# Designing a minibinder for a bacterial DUF4864 domain-containing protein

Target, a bacterial DUF4864 domain-containing protein: MFKYFFFILGLIFLPFYSWSLANINESYPNPGLKANEVVSLQLLAMQHNDDSNHGIEVTFRFASPQNKLQTGPLSRFIMLVRNISYRSLLNHHEANFLNLKVDGNKAVQDVIITTSKGYRKGFRFLLSLQKGKQFKDCWMTDAVIPFAIKET

Starting binder: MKYTKEERDELFDKIFVMLLEAQEEYAERDDSDSEIQEALVEVLFALMGLAAVPSAEAIEKIEEALESLRGNEDLKEVVELIEEYLKMAKQ

In silico complex, binder last:
């Protein structure tokens, strides 16, 4: 019962760091962001989170209305993200993006996190393109599902 | 007989905090059962779903997950509070 995730580094070496911390703190859902860019922004915000919870606040801005009904208000969301199931997202070393899958107005982005302690955890981001009046044509995160990574 | 919205929300918030604390405690125990850890997570998410959108399916999921938690002395209080919350949801 041994599964390998293979990733292929199709390579142009681009500078991947196009976001500043100030820009991230002022980021909001908008139609110009693709599904994987929303995930990247949420992960970068959580990576730089601190005692003010600014990274978690940014992450919650991109949670879909349906997600917010379940995980909100923000004070509850902060407790959830700081708990054992999601805490490893905060201040992580590295995020490795697997293949983005898009089907119409739904997307799935799997990510492998290298935690601050050096071990790995998987997180599946489920996103939808918003069709209602609020956030129309914005990709937003419907759920984040932890999954275990098998070690060698 | 009936609970106000404030009483329901207060009970939910109490249960929410207790489940998060229990998840933390059981993750650090050397003797903790992975079944208990999984049930604590499952109950929390099913309870959050029930609070957002009441349904018989959500109630059933919570009751199934509670079976793994029953009989645990450390979790007796939170199980009783969850059962009280479910009574409110069935009305």
């Amino acid at each position: 019962m041994f599964k390998y995730f293979f990733f292929i580094l199709g390579l142009i070496f681009l500078p991947f760091y196009s976001w500043s911390l100030a820009n991230i703190n002022e980021s909001y859902p908008n139609p110009g962001l693709k599904a994987n860019e929303v995930v990247s922004l949420q992960l970068l915000a959580m990576q730089h989170n601190d005692d003010s919870n600014h990274g978690i606040e940014v992450t919650f801005r991109f949670a879909s209305p349906q997600n917010k009904l379940q995980t909100g208000p923000l004070s509850r969301f902060i407790m959830l993200v700081r708990n054992i199931s999601y805490r490893s997202l905060l201040n992580h070393h590295e995020a490795n993006f697997l293949n983005l899958k898009v089907d119409g107005n739904k997307a799935v982005q799997d990510v492998i996190i290298t935690t601050s302690k050096g071990y790995r955890k998987g997180f599946r981001f489920l996103l939808s393109l918003q069709k209602g009046k609020q956030f129309k044509d914005c990709w937003m995160t419907d759920a984040v599902i932890p999954f275990a990574i098998k070690e060698t | 007989m009936k609970y106000t919205k404030e009483e329901r929300d207060e009970l939910f918030d109490k249960i929410f905090v207790m489940l998060l604390e229990a998840q933390e405690e059981y993750a650090e125990r050397d003797d903790s059962d992975s079944e208990i850890q999984e049930a604590l997570v499952e109950v929390l998410f099913a309870l959050m779903g029930l609070a957002a959108v009441p349904s018989a399916e959500a109630i059933e999921k919570i009751e199934e997950a509670l079976e793994s938690l029953r009989g645990n002395e450390d979790l007796k209080e939170v199980v009783e509070l969850i059962e009280e919350y479910l009574k409110m949801a069935k009305q």

All structures and binding changes here are computational predictions, not laboratory measurements.

## 1. Position 13

What does D to Y at position 13, in the binder's first helix, do?

Result: Predicted binding is greatly reduced. D13 forms a salt bridge with target R76, whereas the mutant cannot be placed reliably on the target. Losing the negative charge, adding a bulky ring, or both may be responsible.

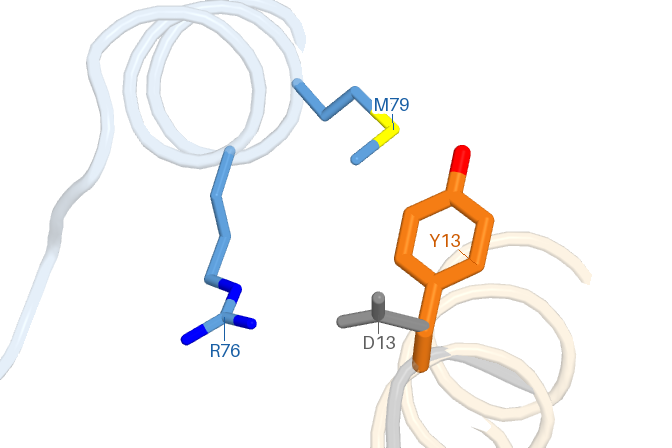
D to Y at position 13, overlaid on the incumbent's pose near R76 and M79, with the old side chain gray, the new one orange and target residues blue. Only one of the repeated predictions is pictured each time, with dashes for its possible hydrogen bonds; a bond that most other predictions lack is treated as absent in the text.

## 2. Positions 20 and 24

How does the first helix take L to I at position 20 with E to N at position 24?

Result: A large loss is predicted. In the incumbent, the best design so far, L20 rests against target M79 and N83, with a backbone hydrogen bond to N83, and E24 pairs with target R87. Isoleucine branches closer to the backbone, and asparagine is short and neutral. Either could explain the mutant's uncertain placement.

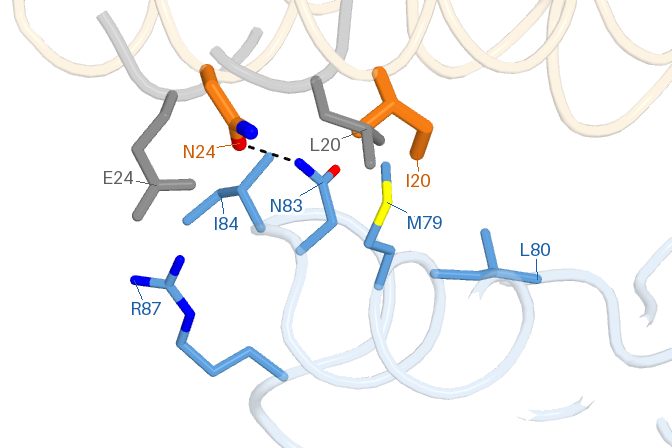
L to I at position 20 and E to N at position 24, with target M79, N83 and R87.

## 3. Position 20

What about L to F at position 20 alone?

Result: This mutant is expected to be a much weaker binder, and its position on the target is unresolved. Phenylalanine is still hydrophobic, so the spot beside target M79 and N83 probably selects for size and shape too.

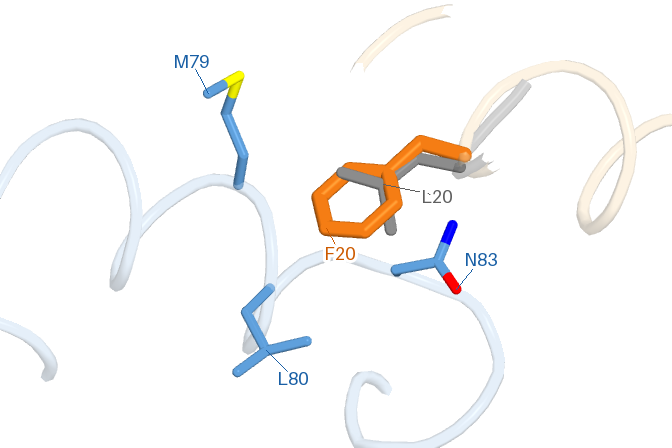
L to F at position 20, overlaid on the incumbent's pose near target M79, L80 and N83.

## 4. Positions 24 and 48

What follows from E to R at position 24 plus M to Q at position 48, in the second helix?

Result: The pair is predicted to be very harmful, leaving no dependable model of the complex. Arginine would put a positive charge near target R87, while glutamine would add polarity where M48 lies against target Q70, T71 and L80. Their effects cannot be separated.

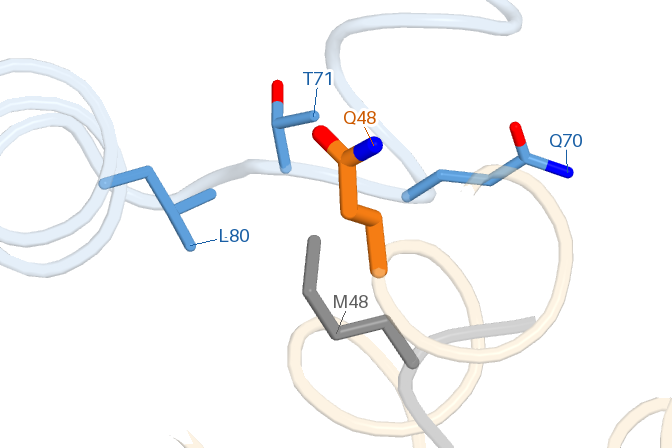
M to Q at position 48, with target Q70, T71 and L80.

## 5. Position 41

How does V to M at position 41, in the second helix, fare?

Result: Predicted binding is improved, and this mutant becomes the incumbent. Both side chains only graze target S85, so the contacts do not explain the gain.

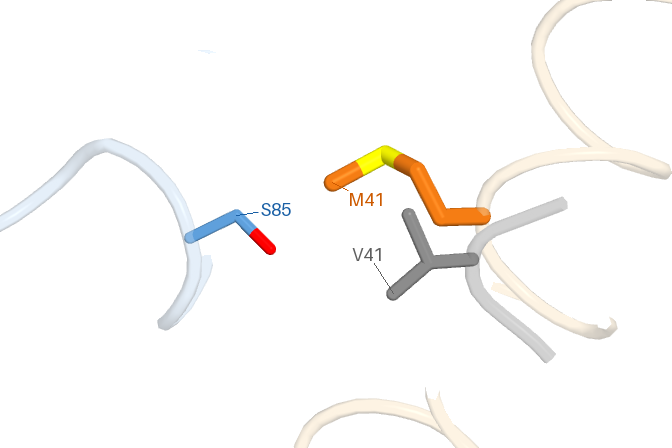
V to M at position 41, beside target S85.

## 6. Positions 48 and 52

What happens with M to F at position 48 and A to Q at position 52?

Result: Together they are expected to reduce affinity sharply, and no trustworthy pose emerges. Flexible M48 meets target Q70, T71 and L80, and small A52 sits against target L69. A rigid ring or a longer polar side chain may crowd this end of the second helix.

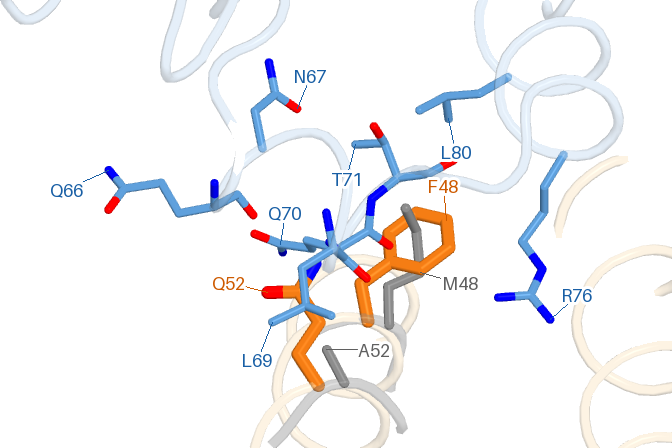
M to F at position 48 and A to Q at position 52, overlaid on the incumbent's pose near target L69, Q70, T71 and L80.

## 7. Positions 24 and 49

Where do E to Q at position 24 and G to D at position 49 lead?

Result: Predicted binding drops steeply, and the docking becomes uncertain. Glutamine keeps glutamate's shape but cannot form the salt bridge to target R87. Aspartate adds bulk and charge where G49 skims target Q70. Either could be the cause.

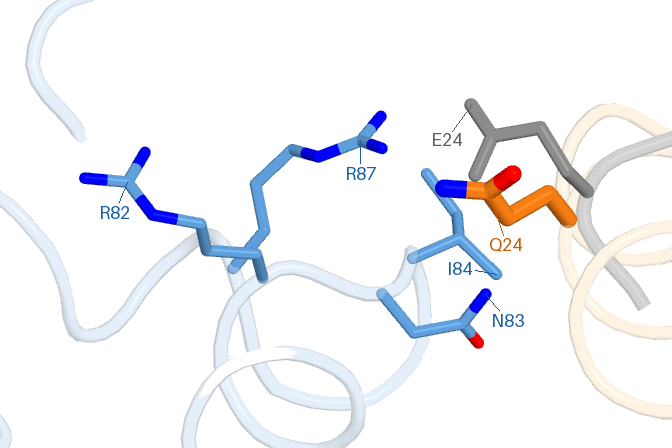
E to Q at position 24, overlaid on the incumbent's pose near target N83, I84 and R87.

## 8. Positions 27 and 62

What is the effect of A to G at position 27, in the first helix, with I to L at position 62, in the third?

Result: The pair is predicted to be helpful, and both substitutions join the incumbent. A27 leans on target I84, which G27 hardly reaches, and position 62 makes no lasting target contact in either form. The contacts offer no reason for the gain, and neither substitution can be credited alone.

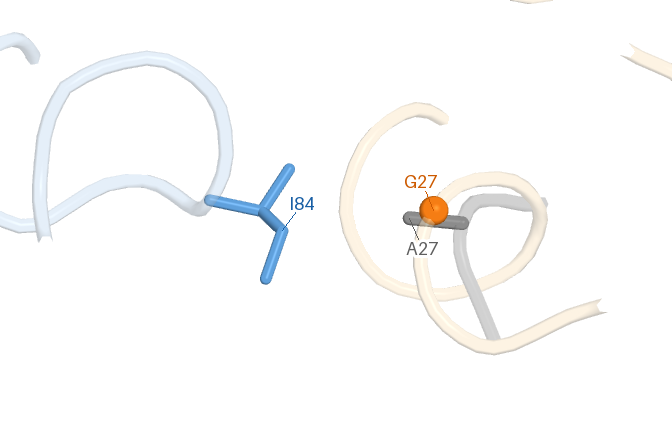
A to G at position 27, beside target I84.

## 9. Positions 48 and 51

How does the second helix respond to M to L at position 48 and A to K at position 51?

Result: This mutant is expected to be a stronger binder and takes over as incumbent. L48 keeps methionine's contact with target L80 but gives up Q70 and T71. Position 51 stays clear of the target before and after. Leucine may suit the hydrophobic L80 well, though lysine could also contribute.

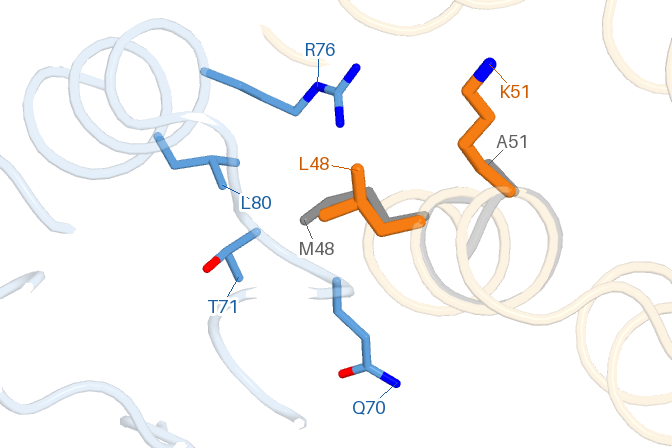
M to L at position 48 and A to K at position 51, with target Q70, T71, R76 and L80.

## 10. Position 44

What comes of L to E at position 44, in the second helix?

Result: Predicted binding is severely reduced, with no reliable placement on the target. L44 nestles against target L80. Burying a charge beside that hydrophobic side chain would mean giving up water with little in return, which probably explains the loss.

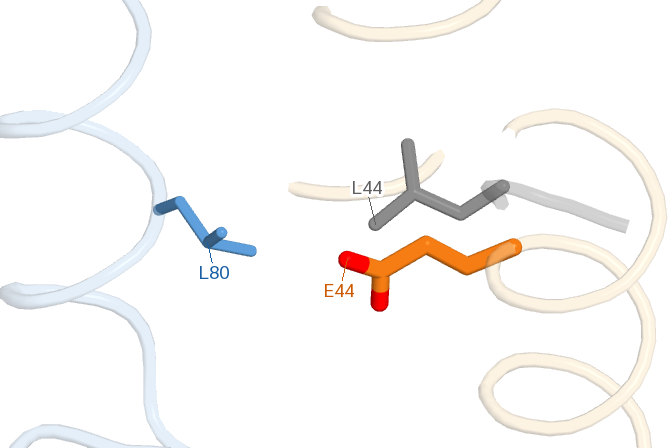
L to E at position 44, beside target L80.

## 11. Positions 22 and 49

What about A to L at position 22, in the first helix, with G to P at position 49?

Result: A loss is predicted. Position 22 stays off the target. P49 presses on target Q70, and binder F45 picks up target I145 and P146. However, binder L48 loses target L80, binder A52 loses target Q70, and binder K51 nears the like-charged target R76. Proline lacks the backbone NH that helices rely on, so it may distort this one.

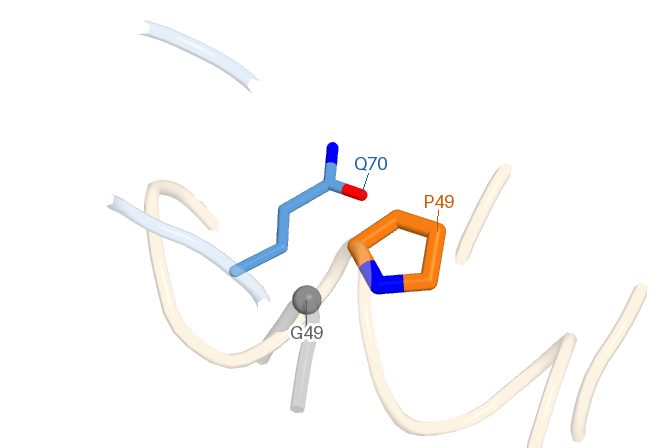
G to P at position 49, beside target Q70.

## 12. Position 49

How does G to P at position 49 behave alone?

Result: It is predicted to be very harmful. P49 again meets target Q70, and binder L48 moves from target L80 to Q70. Binder F45 and A52 lose target Y86 and Q70 respectively, while binder K51 approaches target R76. The new contacts apparently cannot repay the disturbance. The previous mutant's milder loss suggests that L22 cushions it, for reasons that are unclear.

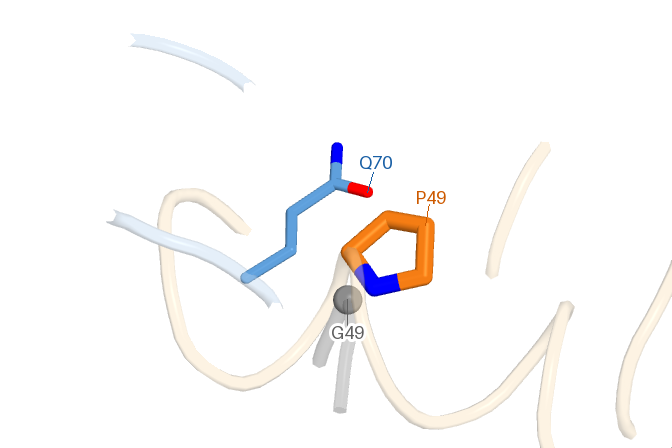
G to P at position 49 as a single substitution, with target Q70.

## 13. Positions 49 and 52

What if G to P at position 49 comes with A to G at position 52?

Result: Predicted binding is reduced, though less than with proline alone. P49 only brushes target Q70, and G52 retains just a faint touch on target L69. Glycine may relieve some strain, but binder L48 and F45 still lose target L80 and Y86, and binder K51 again nears target R76.

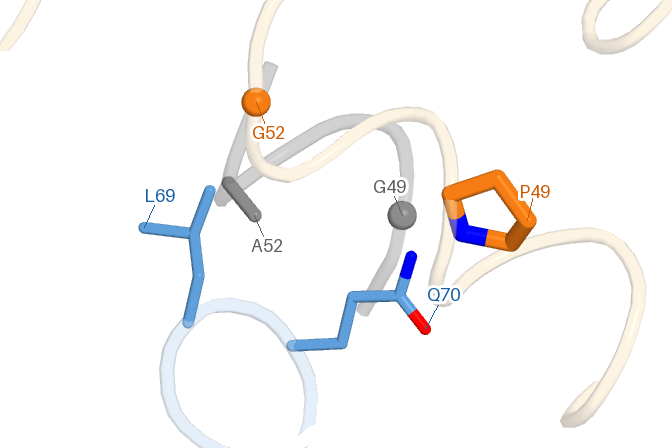
G to P at position 49 and A to G at position 52, with target L69 and Q70.

## 14. Positions 13 and 24

How do D to I at position 13 and E to N at position 24 fare together?

Result: A large loss is predicted, and the binding arrangement is unresolved. In this incumbent D13 only grazes target R76. E24, by contrast, pairs with target R87, lies against I84, and hydrogen-bonds to N83 and the I84 backbone. That makes position 24 the likelier cause, although it is not tested alone.

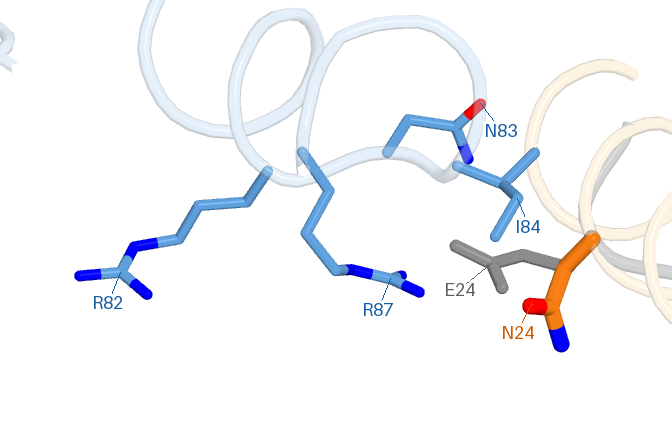
E to N at position 24, overlaid on the incumbent's pose near target N83, I84 and R87.

## 15. Position 37

What does Q to F at position 37, in the second helix, do?

Result: Predicted binding is essentially unchanged, so the incumbent stays. Q37 has no persistent target contact, while F37 settles against target I84. An extra hydrophobic contact need not bring a predicted gain.

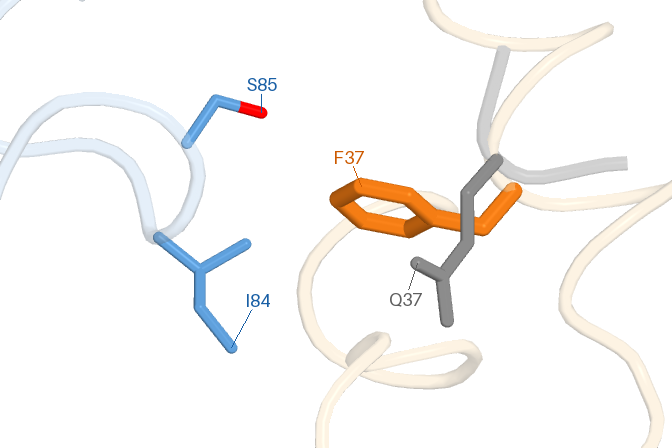
Q to F at position 37, with target I84 and S85.

## 16. Positions 24 and 45

What happens with E to D at position 24 and F to I at position 45?

Result: The mutant is expected to be a far weaker binder and cannot be docked with confidence. Aspartate keeps the charge but may be too short for E24's contacts with target N83, I84 and R87. Isoleucine removes the ring that lies against target Y86. Either or both may matter.

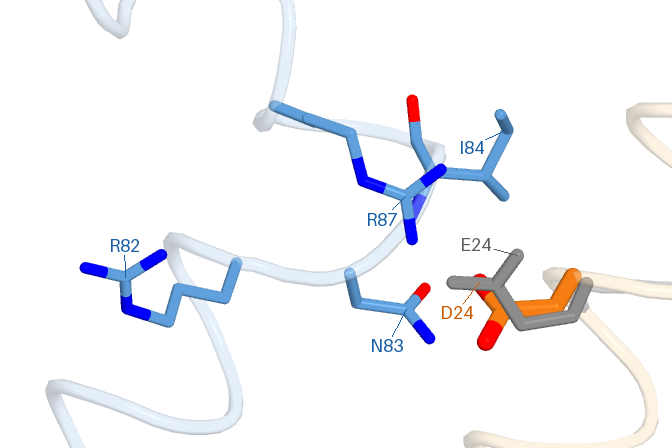
E to D at position 24, overlaid on the incumbent's pose near target N83, I84 and R87.

## What this target wants

The best design is mutant 9, which carries G27, M41, L48, K51 and L62. Its predicted binding is greatly improved over the start, and its interface is modelled with confidence.

Final binder: MKYTKEERDELFDKIFVMLLEAQEEYGERDDSDSEIQEALMEVLFALLGLKAVPSAEAIEKLEEALESLRGNEDLKEVVELIEEYLKMAKQ

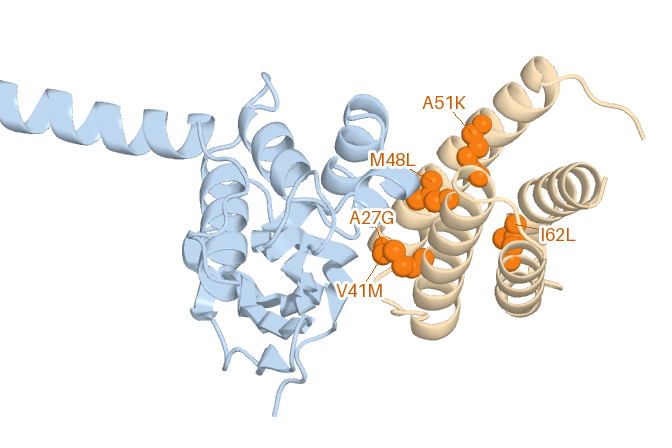
The final complex, with the target pale blue, the binder pale orange and side chains that differ from the start as orange spheres.

The predictions favor a largely hydrophobic face across two binder helices. On the first, F12 and F16 lie against target R76, F16 also reaches M79 and L80, and leucine suits position 20 beside M79 and N83. On the second, L44 and L48 cover target L80, M41 and F45 meet Y86, and M41 also reaches P146. Small A52 fits against target L69 and Q70.

At the polar edge, binder Q23 hydrogen-bonds to target S85, and E24 engages N83, I84 and R87. The predictions favor keeping glutamate's length and charge, though every replacement for it comes with a second substitution.

The clearest things to avoid, each predicted to be very harmful alone, are tyrosine at binder position 13, phenylalanine at 20, glutamate at 44 and proline at 49.